# Shaping a minibinder against a bacterial DUF2188 protein

The target is a bacterial DUF2188 domain-containing protein, and the sequence used here may cover just one domain of it.

Target sequence: MQRMKTKYVHEGNYVAEVRVTLLEDETAWSPYLSIEDANRLDDVRDALRQGNLEAAARYGRIYELRPVAHQ

Starting minibinder, 94 residues: PSPAESIAFLKKQRTLFRGLRTRLRNAPQTVNLDDARERVHRIMIVVGHIQASARANPGISPADLAEVEALSDELFPLMQELLELIAEAERAEQ

The predicted pose of the binder on its target:
């Protein structure tokens, strides 16, 4: 059975929202990622770590984290 | 995935996890510990599936099977060490 899941990759001040497919076969003890999706998550993490937001955005939506303002 | 794709993936994870180990040893405060733990667990499962698939693949060459096994034998202790370093860093945050 396959189902979609949203993974969030947090690096520095940024979070990438990446959709992946979880796979499950009859011999699996838990759902798992395809090699392609595992590589996509690694690639987006590397892009964020390098500050390359344009490359990271190819994999999903990019959010910038900002401190909550003081009162 | 082909045996070549699996081997390339395992080699990539080895490189990335060696880097994570260095960061956890030298500057654990720079690591998002929840994200790191989730990734180690997820990759551990994927490596297990690669290993099982290679063992069950009648078309895999003996050289490719041996390489998958050698990379897996290296990766599992490395991933276990990462979980220990992450737990240690979590305790230090308290």
């Amino acid at each position: 059975m396959q189902r979609m899941k949203t993974k969030y990759v947090h690096e520095g001040n940024y979070v990438a929202e990446v959709r992946v497919t979880l796979l499950e076969d009859e011999t699996a003890w838990s759902p798992y990622l395809s090699i392609e999706d595992a590589n996509r998550l690694d690639d987006v993490r590397d892009a964020l770590r390098q500050g390359n937001l344009e490359a990271a955005a190819r994999y999903g939506r990019i959010y910038e984290l900002r401190p909550v303002a003081h009162q | 995935p082909s045996p070549a794709e699996s081997i390339a993936f395992l080699k990539k994870q080895r490189t990335l996890f060696r880097g994570l180990r260095t960061r956890l040893r030298n500057a654990p405060q720079t690591v998002n510990l929840d994200d790191a733990r989730e990734r180690v667990h997820r990759i551990m499962i994927v490596v297990g599936h690669i290993q099982a698939s290679a063992r069950a693949n009648p078309g895999i060459s003996p050289a490719d099977l041996a390489e998958v096994e050698a990379l897996s034998d290296e990766l599992f202790p490395l991933m276990q060490e990462l979980l220990e370093l992450i737990a240690e860093a979590e305790r230090a945050e308290q």

The site has three parts. A target helix presents nonpolar I35 and A38, polar N39, acidic D42, D43 and D46, and basic R45 and R49. A strand contributes K7 through E11, and a loop supplies Y32 and L33. The binder faces them with two helices and the loop between.

All structures and outcomes here are computed from models of the complex, with nothing measured. Each round makes one substitution in the working design, the best so far, and is compared with it.

## Round 1: S6L

S6L, in the binder's first helix, is computed to be strongly unfavorable. The serine only grazes target I35, and with leucine the model finds no reliable binding arrangement. There may be too little room for a larger side chain, though so light a contact does not establish the cause. Serine stays.

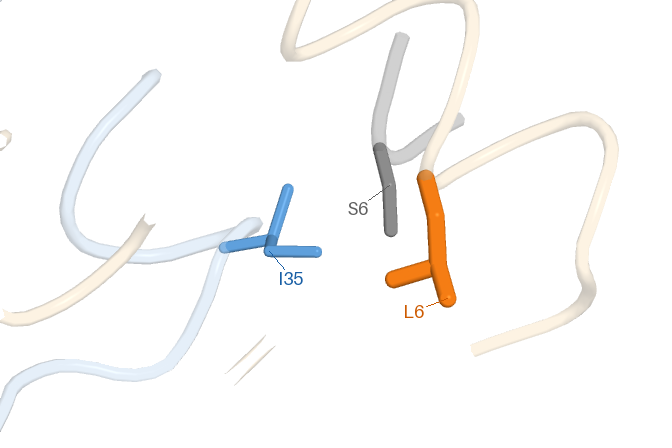
S6L beside target I35, with the old side chain in gray, the new one in orange and the target in blue. In every panel, a dashed line is a polar contact in that particular model; the discussion ignores those that don't recur across predictions.

## Round 2: R23Q

With R23Q in the first helix, the design is much less likely to bind, by the model. The arginine sits near target R49, so removing its charge might seem helpful, yet the glutamine variant cannot be placed with confidence. Target E11 is also nearby, and attraction to it may outweigh the repulsion. Arginine is retained.

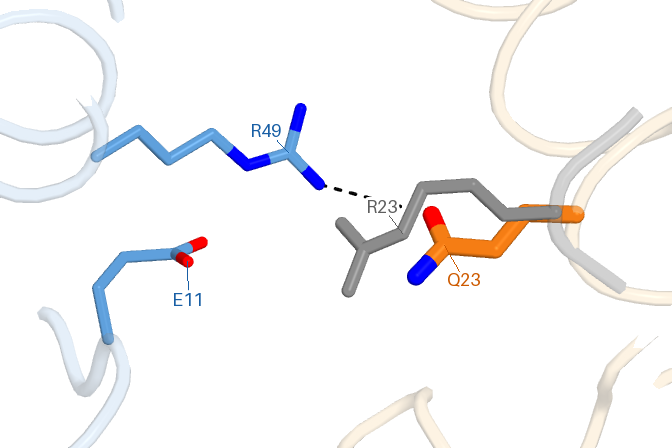
R23Q with target E11 and R49.

## Round 3: D35A

D35A, in the second helix, is expected to hurt badly. The aspartate accepts a hydrogen bond from the backbone of target H10, which alanine's methyl group cannot do. No dependable complex emerges, suggesting that the binder needs a side chain here that reaches the target strand. The substitution is dropped.

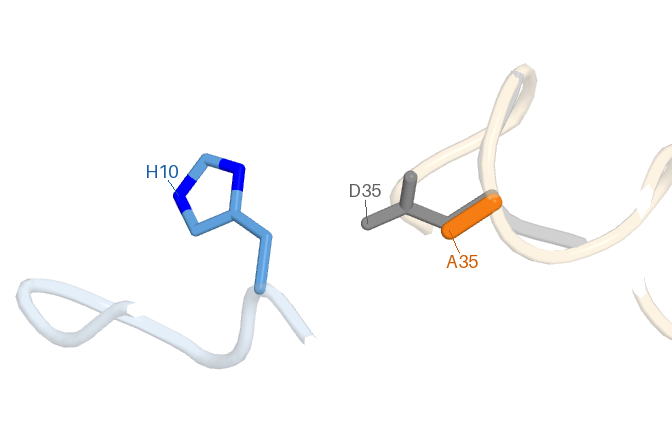
D35A overlaid on the earlier design's pose, near target H10.

## Round 4: F9L

The F9L variant is expected to be a far weaker binder. From the first helix, phenylalanine lies against target I35, A38 and N39, whereas leucine leaves the binding mode uncertain. Although also hydrophobic, leucine probably cannot cover this patch as a broad, flat ring does. Phenylalanine remains.

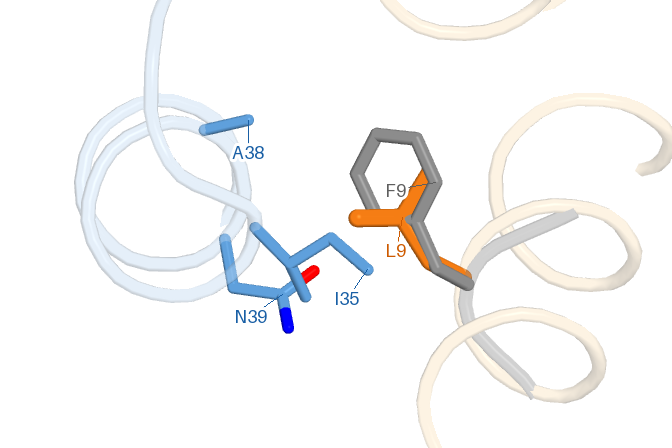
F9L superimposed on the earlier pose, with target I35, A38 and N39.

## Round 5: R39P

The modelled interface deteriorates sharply with R39P. This second-helix arginine forms a salt bridge with target D42 and rests against target R45 despite their shared charge. The variant has no trustworthy placement and is set aside. Proline lacks both the charge and a backbone amide hydrogen, so it may disturb the helix as well as the contacts.

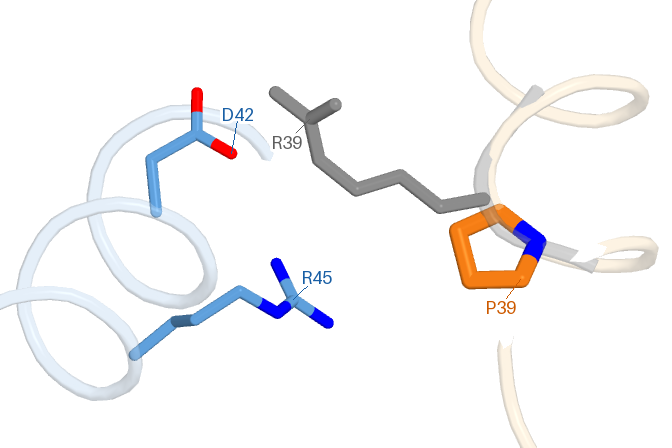
R39P laid onto the earlier pose, beside target D42 and R45.

## Round 6: I45M

I45M, farther along the second helix, is computed to be unfavorable. Isoleucine packs against target W29 and Y32, while methionine only skims target S30, P31 and Y32. Binder R42 gains contact with target L33, evidently without making up the difference. A longer, more flexible side chain seems to fit this loop less well, and the working design is unchanged.

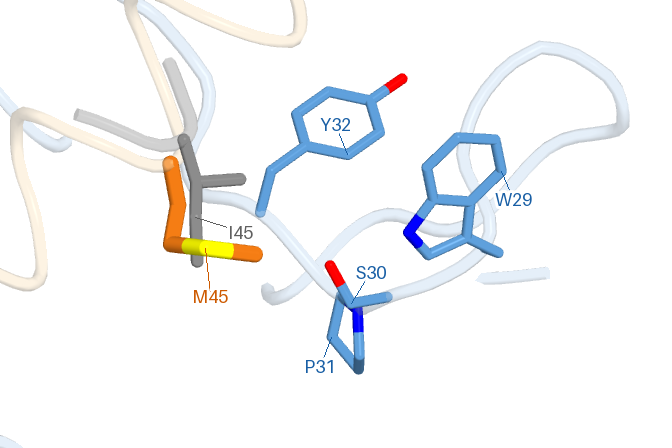
I45M with target W29, S30, P31 and Y32.

## Round 7: R39Y

R39Y makes binding much less likely, by the model. Tyrosine cannot reproduce the arginine's salt bridge to target D42, and no convincing complex is predicted. It suits a helix better than proline does, so the two results together suggest that arginine's charge or flexible reach matters in itself. Binder R39 is kept.

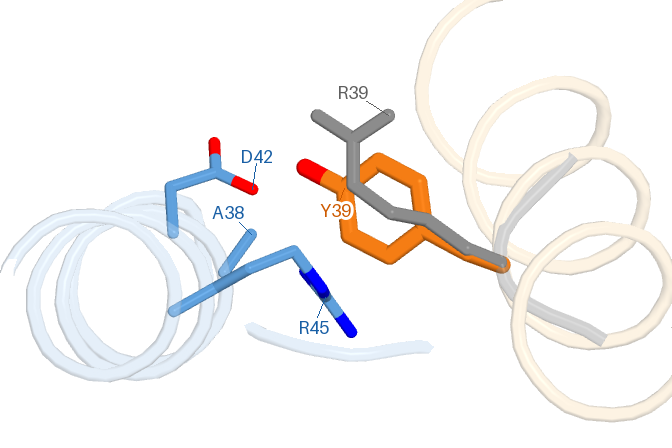
R39Y overlaid on the earlier pose, with target A38, D42 and R45.

## Round 8: E38S

E38S, in the second helix, is expected to give a much weaker binder. Glutamate forms a salt bridge with target K7, and with short, neutral serine the model cannot settle on a placement. That charge pair probably helps hold the binder against the strand, and glutamate stays.

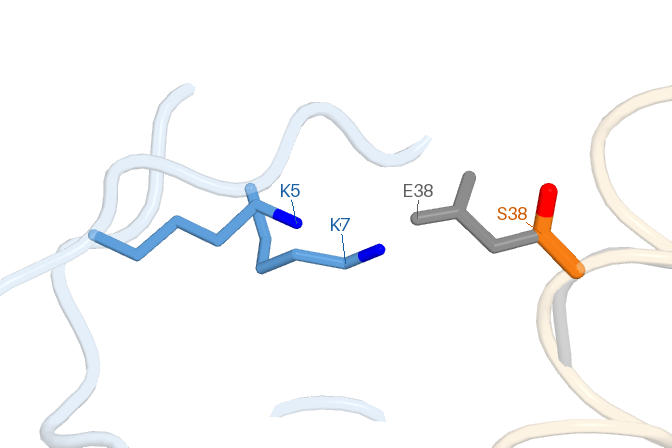
E38S set onto the earlier pose, near target K5 and K7.

## Round 9: N32K

In the binder's connecting loop, N32K is computed to be highly unfavorable. Asparagine makes a hydrogen bond to target H10, while the lysine variant yields no reliable complex. Lysine is longer, positively charged and unable to accept a hydrogen bond, any of which could spoil the fit. It is not adopted.

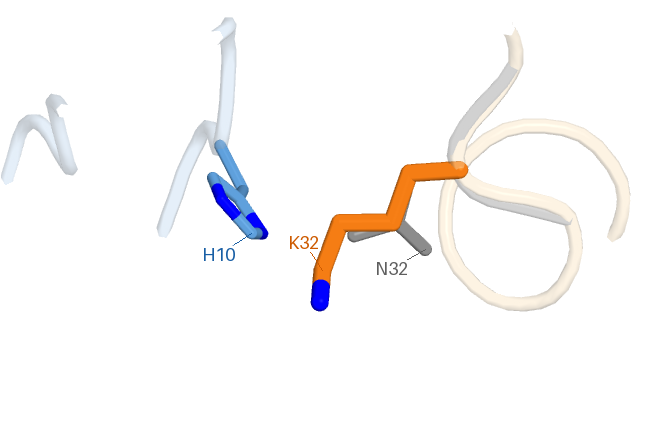
N32K superimposed on the earlier pose, beside target H10.

## Round 10: K12R

The modelled interface improves with K12R in the first helix. Lysine makes a salt bridge with target D43. Arginine keeps it, adds one to target D46, hydrogen bonds to target N39 and lies against target D42. Its broad guanidinium group can donate hydrogen bonds in several directions, which likely suits this acidic cluster.

Elsewhere, binder R23 gains a salt bridge to target E11, and binder N32 and R42 pack against target H10 and L33, respectively. Binder F9 loses contact with target N39, as does binder I45 with target W29. K12R enters the working design.

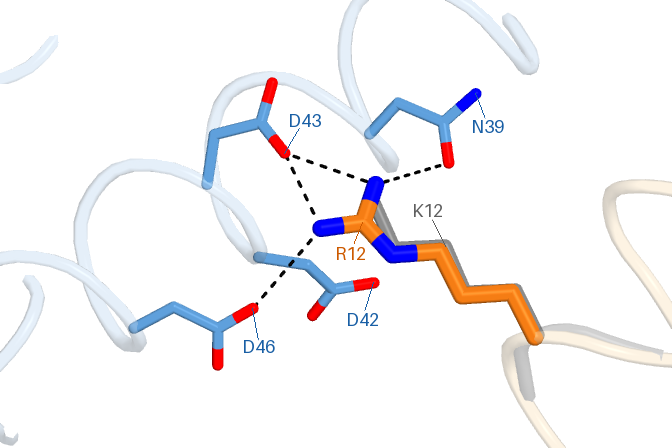
K12R with target N39, D42, D43 and D46.

## Round 11: R12Y

R12Y is expected to hurt severely. A neutral ring cannot replace the arginine's salt bridges to target D43 and D46, and the binder's position becomes uncertain. Taken together, lysine, arginine and tyrosine suggest that this spot needs positive charge, preferably spread over a wide group. Arginine holds its place.

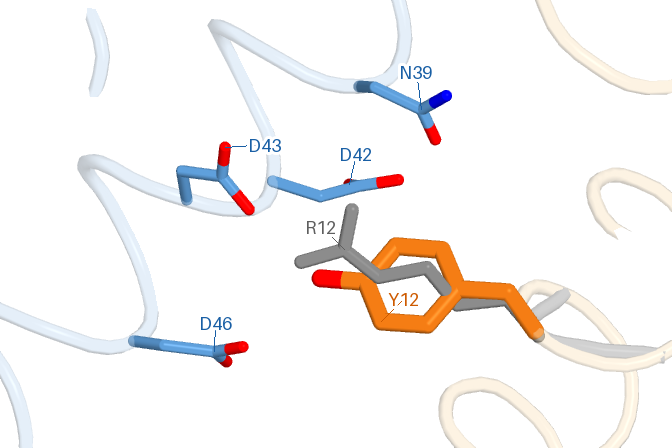
R12Y laid onto the earlier pose, with target N39, D42, D43 and D46.

## Round 12: I45A

The I45A variant is expected to be a stronger binder. In the working design, isoleucine now only brushes target S30, P31 and Y32. Alanine packs against Y32, and binder R42 gains contact with target L41. Given the earlier result with methionine, a small side chain may let the helix sit more snugly against the loop. I45A is carried forward with K12R.

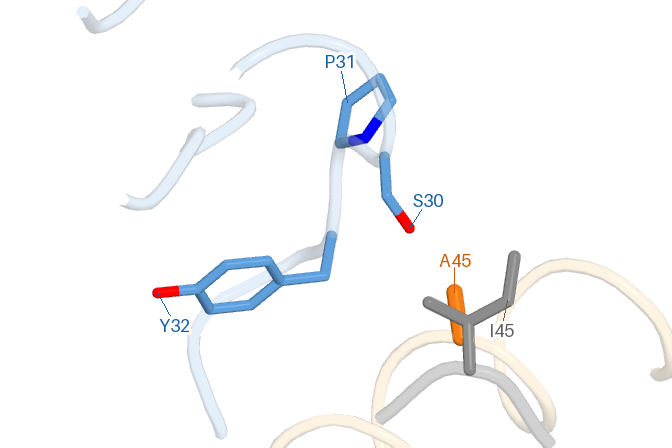
I45A beside target S30, P31 and Y32.

## Round 13: H49Q

H49Q, in the second helix, is computed to be very unfavorable. Histidine rests against target Y32, and with glutamine no credible arrangement is found. Glutamine offers similar hydrogen-bonding options but has no ring, which points to aromatic packing as the useful feature. Histidine is retained.

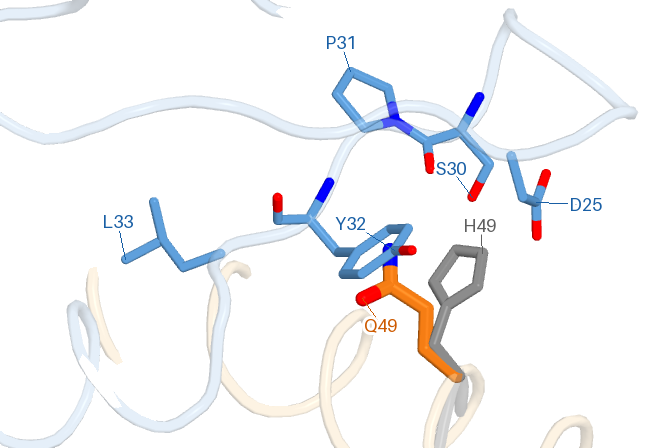
H49Q overlaid on the earlier pose, with target D25, S30, P31, Y32 and L33.

## Round 14: L16Y

With L16Y in the first helix, the modelled interface deteriorates. Leucine sits against target D42, whereas tyrosine makes only glancing contact with target R49. Binder R39 regains its salt bridge to target D42 but stops packing against target R45, and binder N32 loses its hydrogen bond to target H10. The bulkier ring may shift the binder on the site. Leucine stays.

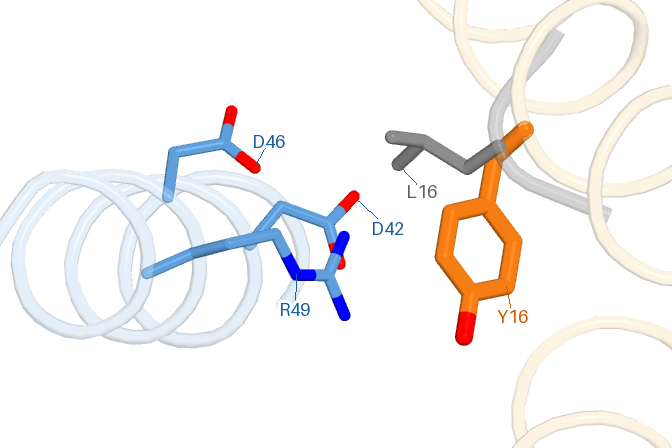
L16Y with target D42, D46 and R49.

## Round 15: D35H

D35H leaves predicted binding about the same. In the working design, the aspartate now forms a salt bridge with target R45, and histidine instead leans on target H10. Binder R39 picks up a salt bridge to target D42, while binder N32 loses its hydrogen bond to target H10. These changes appear to cancel. Unlike alanine, histidine offers a replacement contact, which may be why it is tolerated. The working design keeps aspartate.

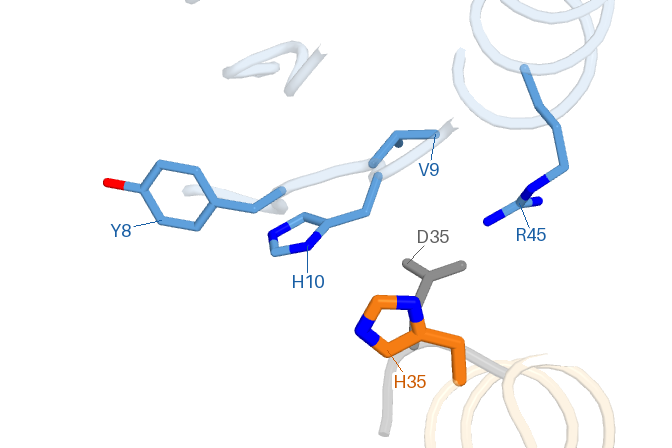
D35H with target Y8, V9, H10 and R45.

## Round 16: F9H

By the model, the F9H variant is far less likely to bind. Phenylalanine covers target I35 and A38, and histidine gives no dependable complex. Since neither a smaller polar ring nor nonpolar leucine can stand in, the patch seems to need both size and hydrophobicity. Binder F9 is kept.

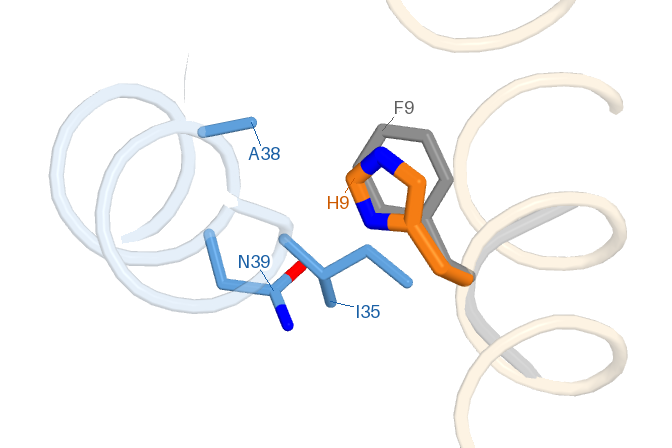
F9H set onto the earlier pose, beside target I35, A38 and N39.

## Round 17: I43W

I43W, in the second helix, is expected to hurt greatly. Isoleucine makes only marginal contact with target A38, and the tryptophan variant cannot be reliably placed. The large indole may crowd the target helix or disrupt the binder's own packing, but the contacts do not settle this. Isoleucine remains.

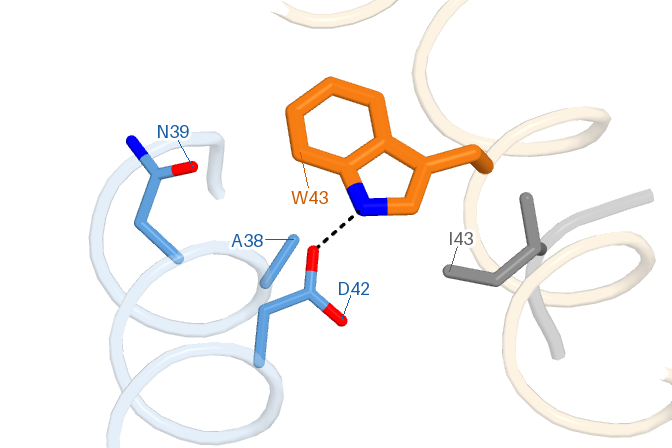
I43W with target A38, N39 and D42.

## Round 18: R42D

R42D, in the second helix, is computed to be strongly favorable. The arginine packs against target L33 and L41 but brings its positive charge close to target R45. Aspartate keeps the L33 contact and forms a salt bridge with target K7. Trading repulsion for attraction plausibly outweighs losing both the L41 contact and the salt bridge between binder D35 and target R45. R42D joins the working design.

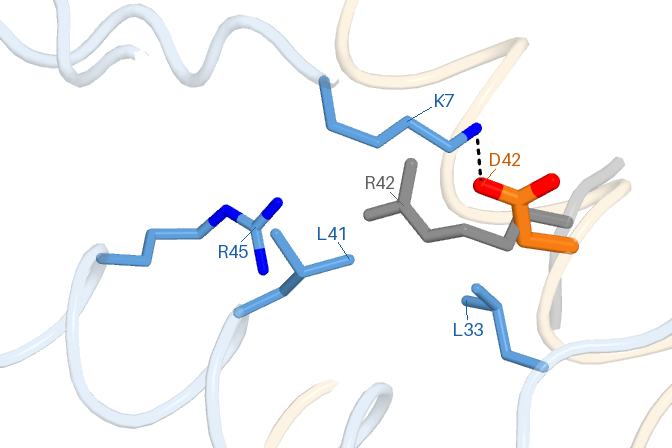
R42D with target K7, L33, L41 and R45.

## The final design and what this target wants

The best design of the series carries K12R, R42D and I45A. It is expected to be a far stronger binder than the start, and its interface is predicted with confidence.

Final sequence: PSPAESIAFLKRQRTLFRGLRTRLRNAPQTVNLDDARERVHDIMAVVGHIQASARANPGISPADLAEVEALSDELFPLMQELLELIAEAERAEQ

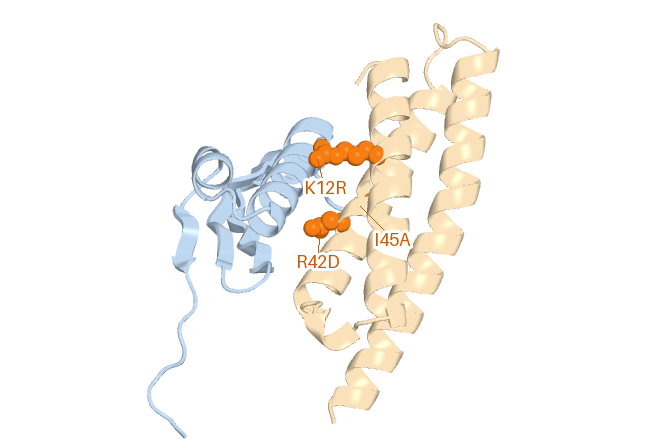
The whole final complex, with the target in pale blue, the binder in pale orange and the side chains that differ from the start as orange spheres.

The predictions favor charges matched to each part of the site. Arginine at binder position 12 spans target N39, D43 and D46, while acidic residues at binder positions 38 and 42 pair with target K7. Binder R23, which pairs with target E11, and binder R39, which lies against target R45, are both preferred to the replacements tried, despite nearby positive charges.

For packing, the models favor a large hydrophobic ring at binder position 9 over target I35 and A38, and leucine at position 16 against target D42. Target Y32 is best met by a small residue at binder position 45 and the histidine ring at 49. Binder P1 and I50 also contact target I35, binder V46 meets target L33, and binder Q13 hydrogen bonds to target D42, though these positions are not varied. Near target H10, asparagine is preferred to lysine at binder position 32, and either aspartate or histidine serves at 35.

The predictions argue against added bulk at binder positions 6, 16 and 43, a long side chain at 45, alanine at 35, proline within the second helix, and loss of charge at 12, 23, 38 or 39. On this target, a light contact is a poor sign of room to grow, and two of the three favored substitutions make the side chain smaller.